# Designing a minibinder against a VapC family toxin

The target is a type II toxin-antitoxin system VapC family toxin from Burkholderiales.

Target sequence: MNKKAAKTAGVLPASSVPASSTPALNVVDSCGWLEYLAGGKNASFFEAALLDTAHLIVPSLCIYEVGKHMIRHSGMAAAEEVLQFMRQGRIVALTDEQLLQAAQTSHAHQLAMADAIIWQTAQILHARLLTQDAGLKDMPAVQYTVKT

Starting minibinder: MEEFEKLSEKDKKRYREELKELLRELAELYDKFRGEGNEEAAQEAKKAFLEVMVPHYRVSESDEDLKEVRELLREI

Modelled complex:
Amino acid sequence: MNKKAAKTAGVLPASSVPASSTPALNVVDSCGWLEYLAGGKNASFFEAALLDTAHLIVPSLCIYEVGKHMIRHSGMAAAEEVLQFMRQGRIVALTDEQLLQAAQTSHAHQLAMADAIIWQTAQILHARLLTQDAGLKDMPAVQYTVKT
Amino acid sequence: MEEFEKLSEKDKKRYREELKELLRELAELYDKFRGEGNEEAAQEAKKAFLEVMVPHYRVSESDEDLKEVRELLREI
């Protein structure tokens, strides 16, 4: 009842102060996980996001891609250890509607299926995506480092 | 890693054991701080655990050691 409704068109001022004071959520794509796990030259680019597990979003597809690599090159025990690391973040699977959205993203931006699903996961959760995959470098909310 | 590979086999074994012992100590610190209600210190211990886990993974030659570290991580 007491409504103060109204005021003013609520049009915000141009001063666009960032509205969020919440620490950013992060997604690291599969190649970034592998770079960090291997201690590669770009590992430091991914490290802060991976160690800040309270703000780490893990797309479920990254489990498959990183897990497949680990099984092939280091064995199942290593893959299970990495899965337990990934569980320290928040594992997210897309819904059926969100997967269809990712398919549209893949089509519109000519992204591989995995890239589209991973980027779409970051978008839905308002997370930034860290990557060294040049195919993603021009997408919104992407922090990119060149692969060396 | 190049420095690790230059170590003698005795020193490599010692290094692996030191990393594993450090991982156990960090897991114990996590439990201690969580039990005291000190969430910030618990999260710092967990962050340090993850920092040590990756070098341990890179030098480990034992599925059993990896299983042990995985079980420690499951507890935190």

All structures and outcomes here are computed rather than measured, and real binding may differ.

1. Leu50Phe is predicted to diminish binding sharply. Leu50, in the binder's second helix, rests against the target's Phe85, and with phenylalanine in its place the binder has no reliable pose. The ring may be too bulky or rigid for this spot.

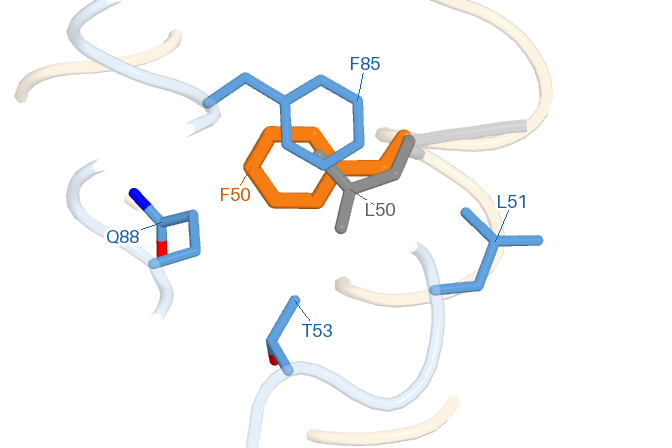
Leu50Phe near the target's Leu51, Thr53, Phe85 and Gln88, with the old side chain gray, the new one orange and target residues blue. Dashes in these pictures mark polar contacts in a single prediction; the text goes by what most predictions agree on, which may be fewer bonds.

2. With Val54Ser, the modelled interaction gets weaker. Val54, a turn further along, lies against the target's Tyr36 and Leu37. The serine design cannot be placed with confidence, plausibly because a small polar side chain covers this hydrophobic patch poorly.

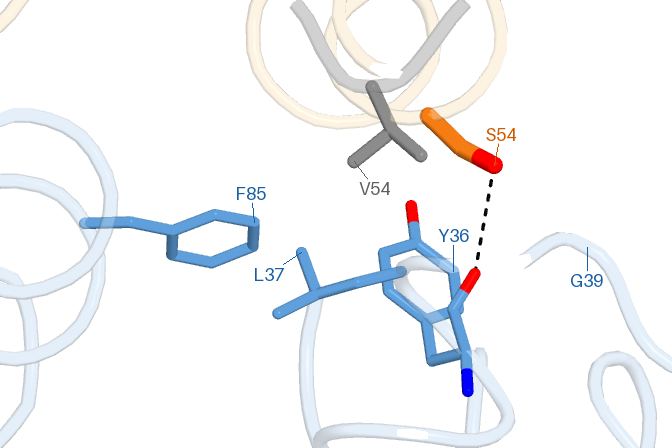
Val54Ser beside the target's Tyr36, Leu37, Gly39 and Phe85.

3. Lys46Phe is predicted to be very damaging. Lys46, also in the second helix, lies along the target's Gln88 and hydrogen-bonds to it. Phenylalanine cannot donate that bond, which may be why no dependable binding arrangement emerges.

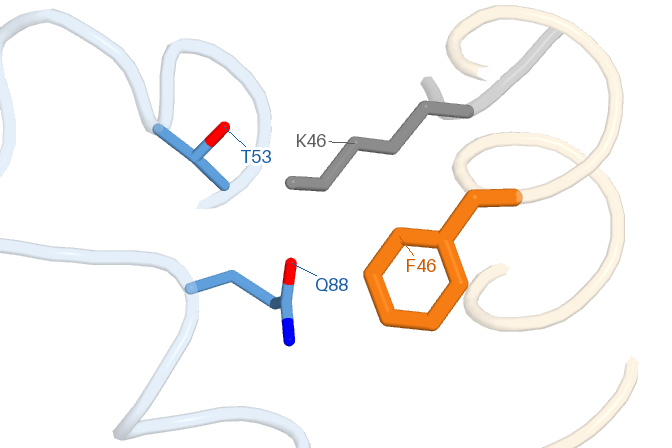
Lys46Phe with the target's Thr53 and Gln88.

4. The swap Lys46Arg is predicted to diminish binding. Arginine keeps the contact and hydrogen bond with the target's Gln88 and also bonds to Thr53. Meanwhile, the target's Phe85 gains the binder's Val54 as a neighbour and loses its Leu73. These contacts do not readily explain the decline, but an added hydrogen bond evidently guarantees nothing.

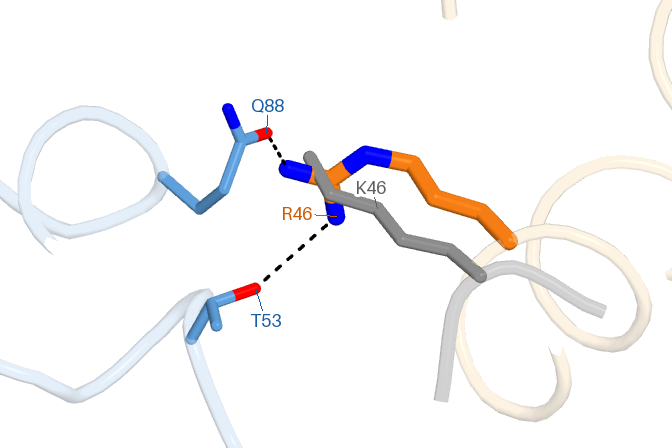
Lys46Arg with the target's Thr53 and Gln88.

5. For Leu50Val, the modelled interaction gets much weaker, and the binder's position becomes uncertain. The shorter valine may fail to reach the target's Phe85. Since a larger residue also fared badly, the site seems to need leucine's shape as well as its hydrophobicity.

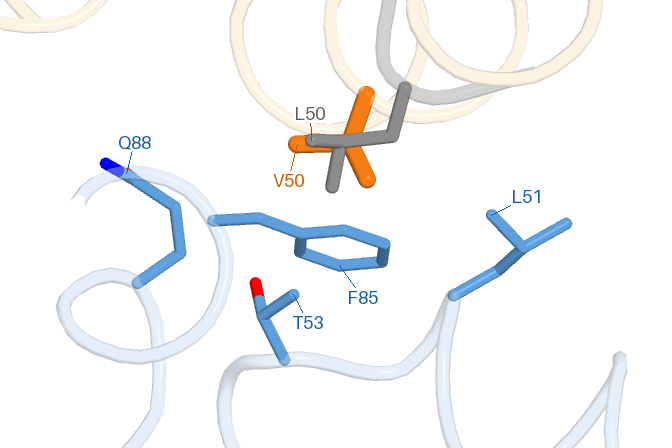
Leu50Val near the target's Leu51, Thr53, Phe85 and Gln88.

6. Arg58Met + Val69Leu is predicted to diminish binding greatly. Arg58, in the binder's second helix, touches the target's Ala38, while Val69, in the third, touches Glu81. One swap removes a charge and the other adds bulk. No trustworthy pose results, and the blame cannot be divided between them.

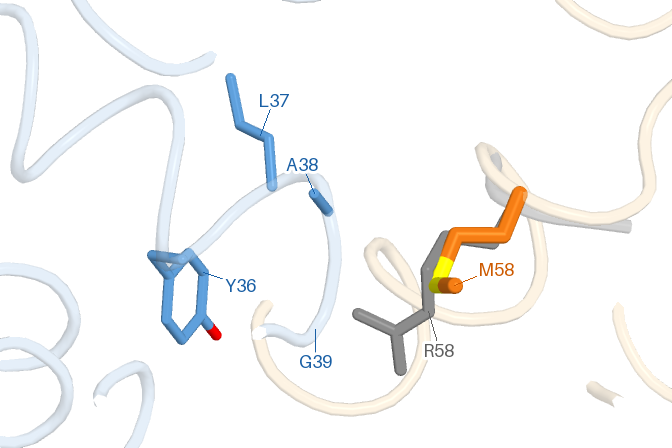
Arg58Met beside the target's Tyr36, Leu37, Ala38 and Gly39.

7. Arg74Lys is predicted to boost binding. The binder's Arg74, near the end of the third helix, leans on the target's Gln84 but sits close to the positively charged Arg87. Lysine keeps the Gln84 contact without that close approach, which probably eases repulsion. This becomes the best design so far, and the swap carries forward.

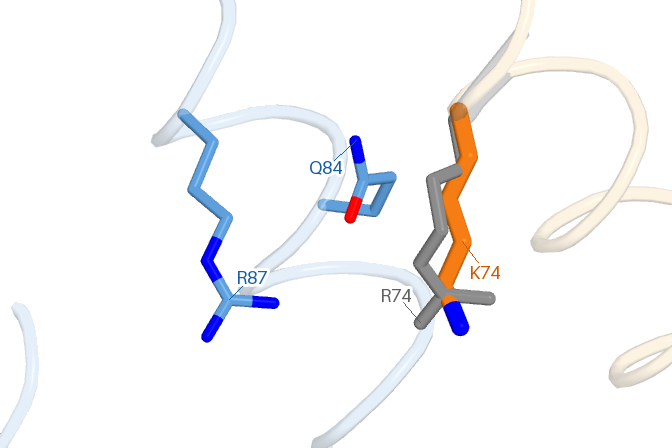
Arg74Lys with the target's Gln84 and Arg87.

8. Lys46Leu makes the modelled interaction far weaker. Like phenylalanine, leucine cannot hydrogen-bond to the target's Gln88, and again there is no convincing pose. A polar tip seems to matter here, although the arginine result shows that it is not sufficient.

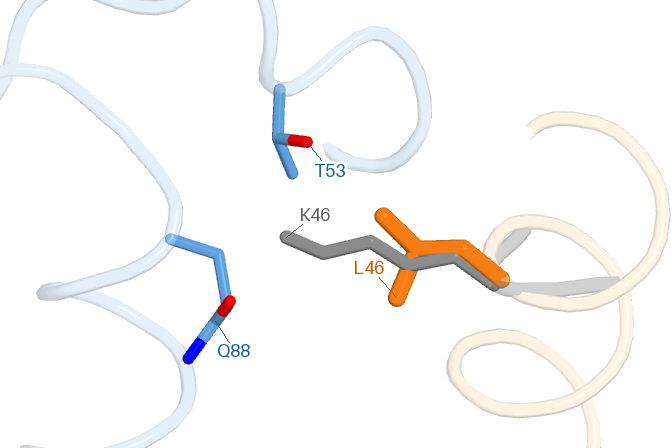
Lys46Leu, laid onto the earlier design's pose, with the target's Thr53 and Gln88.

9. A large predicted loss of binding follows Asp63Leu. Asp63, early in the binder's third helix, touches the target's Ala77. Leucine might seem a natural partner for alanine, yet the binder no longer docks reliably. The contact does not explain this; aspartate may help stabilize the start of its own helix.

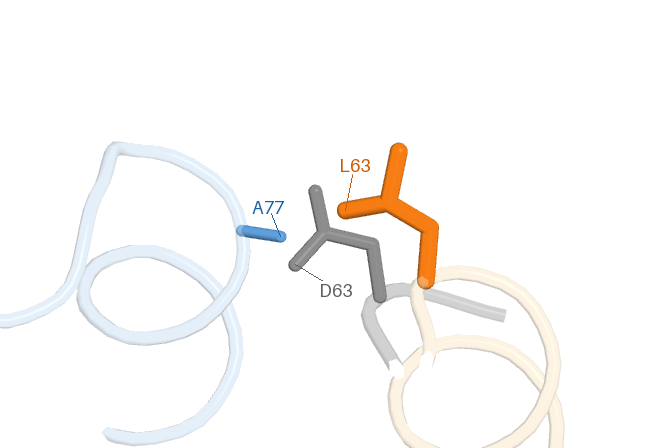
Asp63Leu next to the target's Ala77.

10. Arg70Tyr is predicted to be severely damaging. From the binder's third helix, Arg70 lies across the target's Glu80, Glu81 and Gln84 and forms a salt bridge with Glu80. Tyrosine still touches Glu80 and Gln84 but loses the bridge and the Glu81 contact, and the binder's Leu73 leaves the target's Gln88. A stiff ring may sit awkwardly on this polar surface.

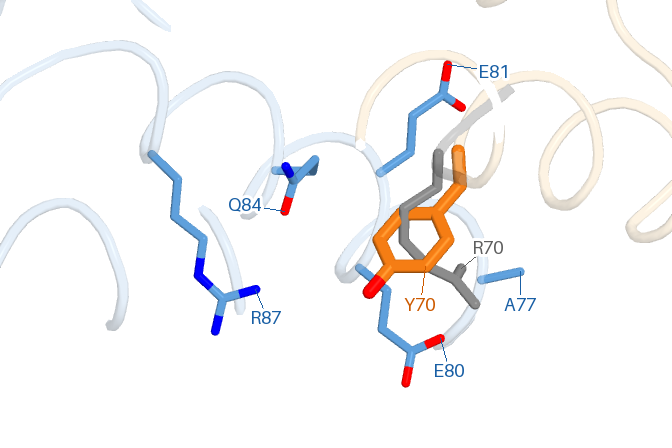
Arg70Tyr facing the target's Glu80, Glu81 and Gln84.

11. With Val54Phe, predicted binding drops steeply. The valine's contacts with the target's Tyr36 and Leu37 give way to an unresolved pose. Taken with the serine result, this suggests a site for a side chain that is both nonpolar and compact.

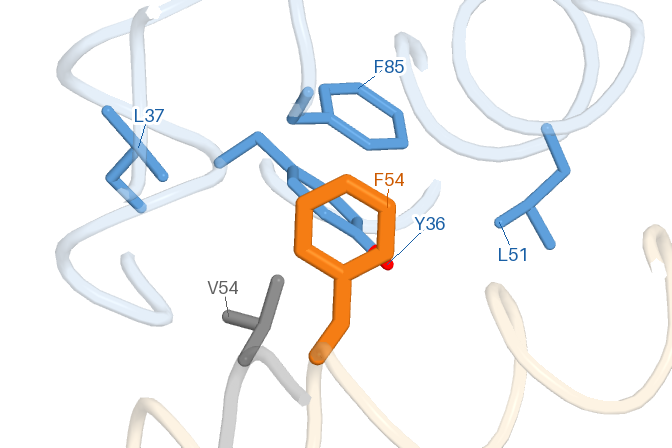
Val54Phe among the target's Tyr36, Leu37, Leu51 and Phe85.

12. Tyr57Phe is predicted to boost binding greatly. Tyr57, in the binder's second helix, sits against the target's Leu37, Met70 and Ala78 and hydrogen-bonds to Ser74. Phenylalanine gives up that bond and the Leu37 contact, keeps Met70 and Ala78, and reaches Val82. The binder's Val54 also leaves Leu37. The ring probably settles better into this hydrophobic pocket without a hydroxyl to accommodate. This is now the best design so far.

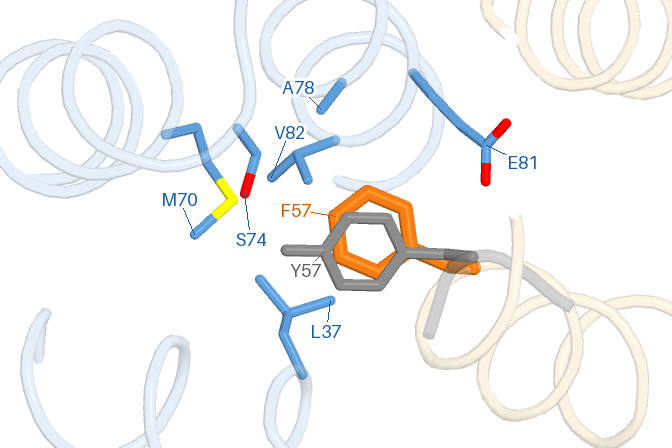
Tyr57Phe among the target's Leu37, Met70, Ser74, Ala78 and Val82.

13. Arg70Ser is predicted to be tolerated, with essentially no change. Serine trades the arginine's packing and its salt bridge with the target's Glu80 for a hydrogen bond to the backbone of Glu81. The bridge thus looks dispensable, and tyrosine's earlier trouble more likely came from its shape than from the lost charge. The best design so far retains arginine.

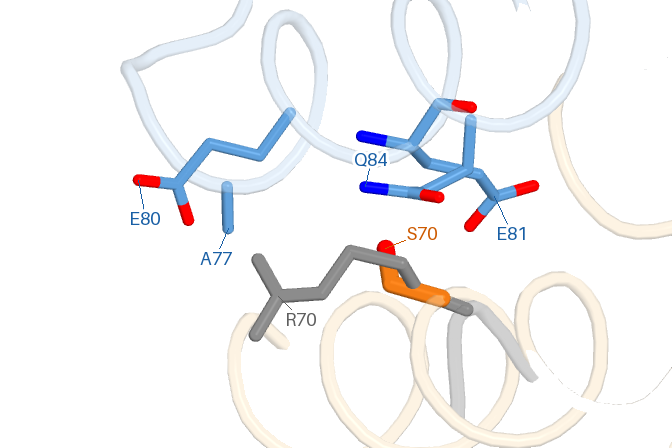
Arg70Ser facing the target's Glu80, Glu81 and Gln84.

14. Under Glu51Arg + Val54Arg, the modelled interaction gets weaker. In the second helix, the binder's Arg51 keeps the glutamate's contact with the target's Leu51 and adds a salt bridge to Glu47. Arg54 still touches the target's Tyr36 but loses Phe85, which valine had been contacting. The binder's Arg58 also moves its backbone partners from the target's Tyr36 and Leu37 to Ala38. Poorer packing may outweigh the new bridge, though this design cannot separate the swaps.

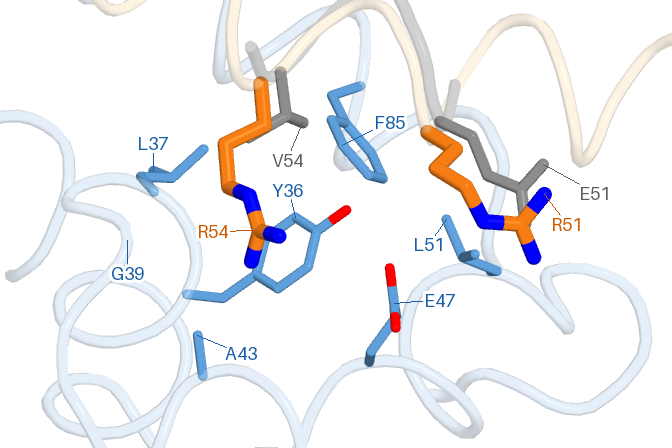
Glu51Arg + Val54Arg near the target's Tyr36, Leu37, Glu47, Leu51 and Phe85.

15. Glu44Lys + Arg58Ile is predicted to be damaging. The binder's position 44, in the second helix, has no lasting target contact with either residue. Arg58 touches the target's Ala38 and Gly39 and hydrogen-bonds to the backbone of Tyr36 and Leu37, whereas isoleucine only rests against Leu37 and Ala38. Losing those bonds is a plausible cause, but the charge reversal at 44 could contribute.

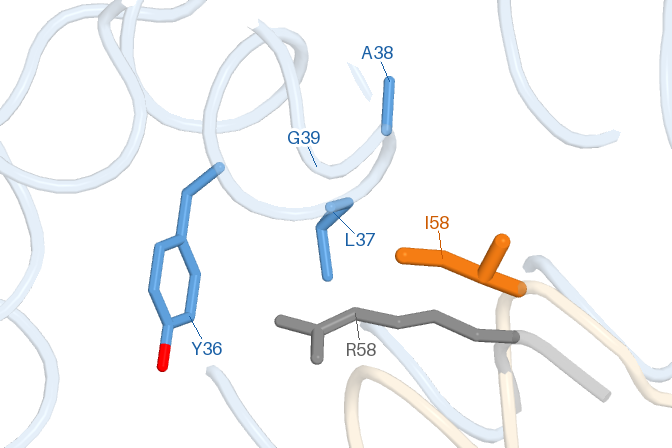
Arg58Ile beside the target's Tyr36, Leu37, Ala38 and Gly39.

16. His56Arg leaves the modelled interaction much weaker. Neither residue at this second-helix position makes steady contact with the target. Yet the binder's Arg70 loses its Glu80 salt bridge and Gln84 contact, and Leu73 slips off the target's Gln88. The effect seems indirect, perhaps through how the binder's helices sit together.

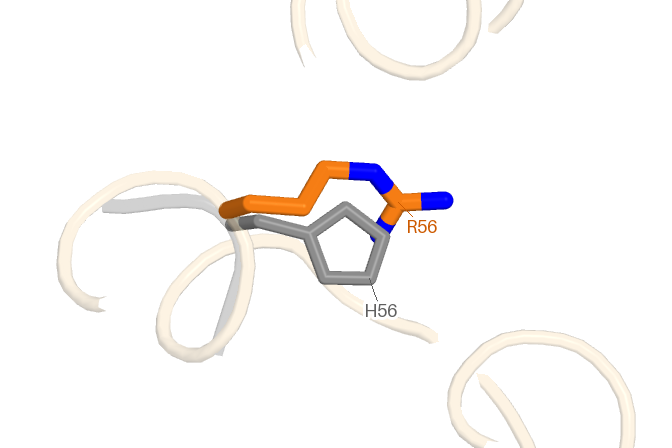
His56Arg, with no target residue near enough to be drawn.

17. Gly35Ala + Leu66Phe is predicted to be advantageous. The binder's position 35, in the first helix, stays clear of the target, while Phe66, in the third, covers the target's Ala77 and Ala78 as leucine did. The binder's Phe57 gains contact with the target's Glu81, and Leu73 trades packing against Phe85 and Gln88 for a backbone hydrogen bond with Gln88. Alanine may steady its helix, and the ring may cover the small target side chains more fully, but neither swap is tested alone. Both enter the best design so far.

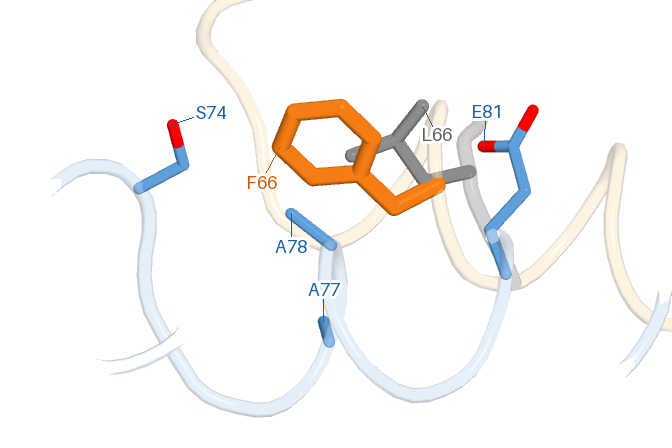
Leu66Phe near the target's Ser74, Ala77, Ala78 and Glu81.

18. Val54Arg, this time alone, is predicted to diminish binding. Arginine again keeps the target's Tyr36 and loses Phe85. The binder shifts, its His56 forms a hydrogen bond with the target's Glu81, and its Arg58 bonds to the backbone of Ala38 instead of Tyr36. A long, charged residue seems ill-suited to this patch, which could also account for the loss in design 14.

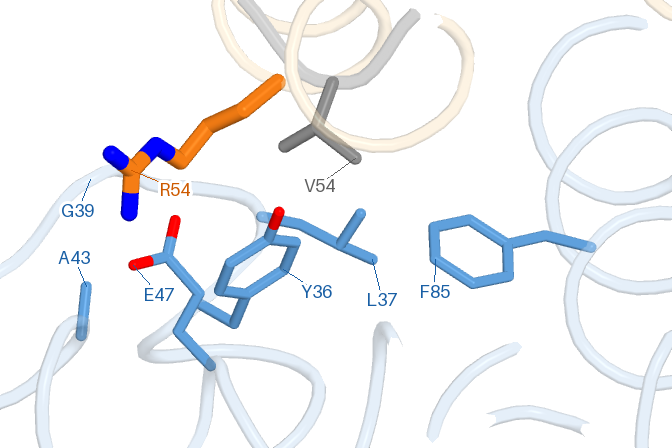
Val54Arg near the target's Tyr36, Leu37, Glu47 and Phe85.

Design 17 is the best overall. It carries Gly35Ala + Tyr57Phe + Leu66Phe + Arg74Lys, has a confidently modelled interface, and is predicted to bind much better than the starting design.

Final sequence: MEEFEKLSEKDKKRYREELKELLRELAELYDKFRAEGNEEAAQEAKKAFLEVMVPHFRVSESDEDFKEVRELLKEI

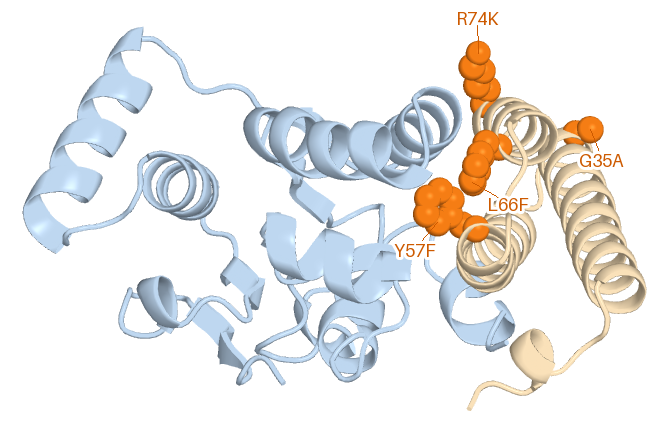
The final complex, with the target pale blue, the binder pale orange and the side chains that differ from the start as orange spheres.

The predictions favor a binder with closely fitted hydrophobic side chains on its second helix. Leu50 meets the target's Phe85, the compact Val54 meets Tyr36 and Phe85, and phenylalanine rather than tyrosine at 57 occupies the pocket formed by Leu37, Met70, Ala78 and Val82. On the third helix, Phe66 over the target's Ala77 and Ala78 is favored, at least together with the binder's Ala35.

Around this core, the predictions favor polar residues: the binder's Lys46 bonding to the target's Gln88, Arg58 reaching the backbone at Tyr36, Asp63 beside Ala77, and lysine rather than arginine at 74, near the target's Gln84 and Arg87. Binder position 70 accepts arginine or serine but not tyrosine. The changes to avoid are resizing Leu50, putting a polar or bulky residue at 54, making 46 or 63 hydrophobic, and placing arginine at 46 or 56. An added hydrogen bond or salt bridge does not by itself predict stronger binding to this target, where the fit of the nonpolar side chains appears to matter more.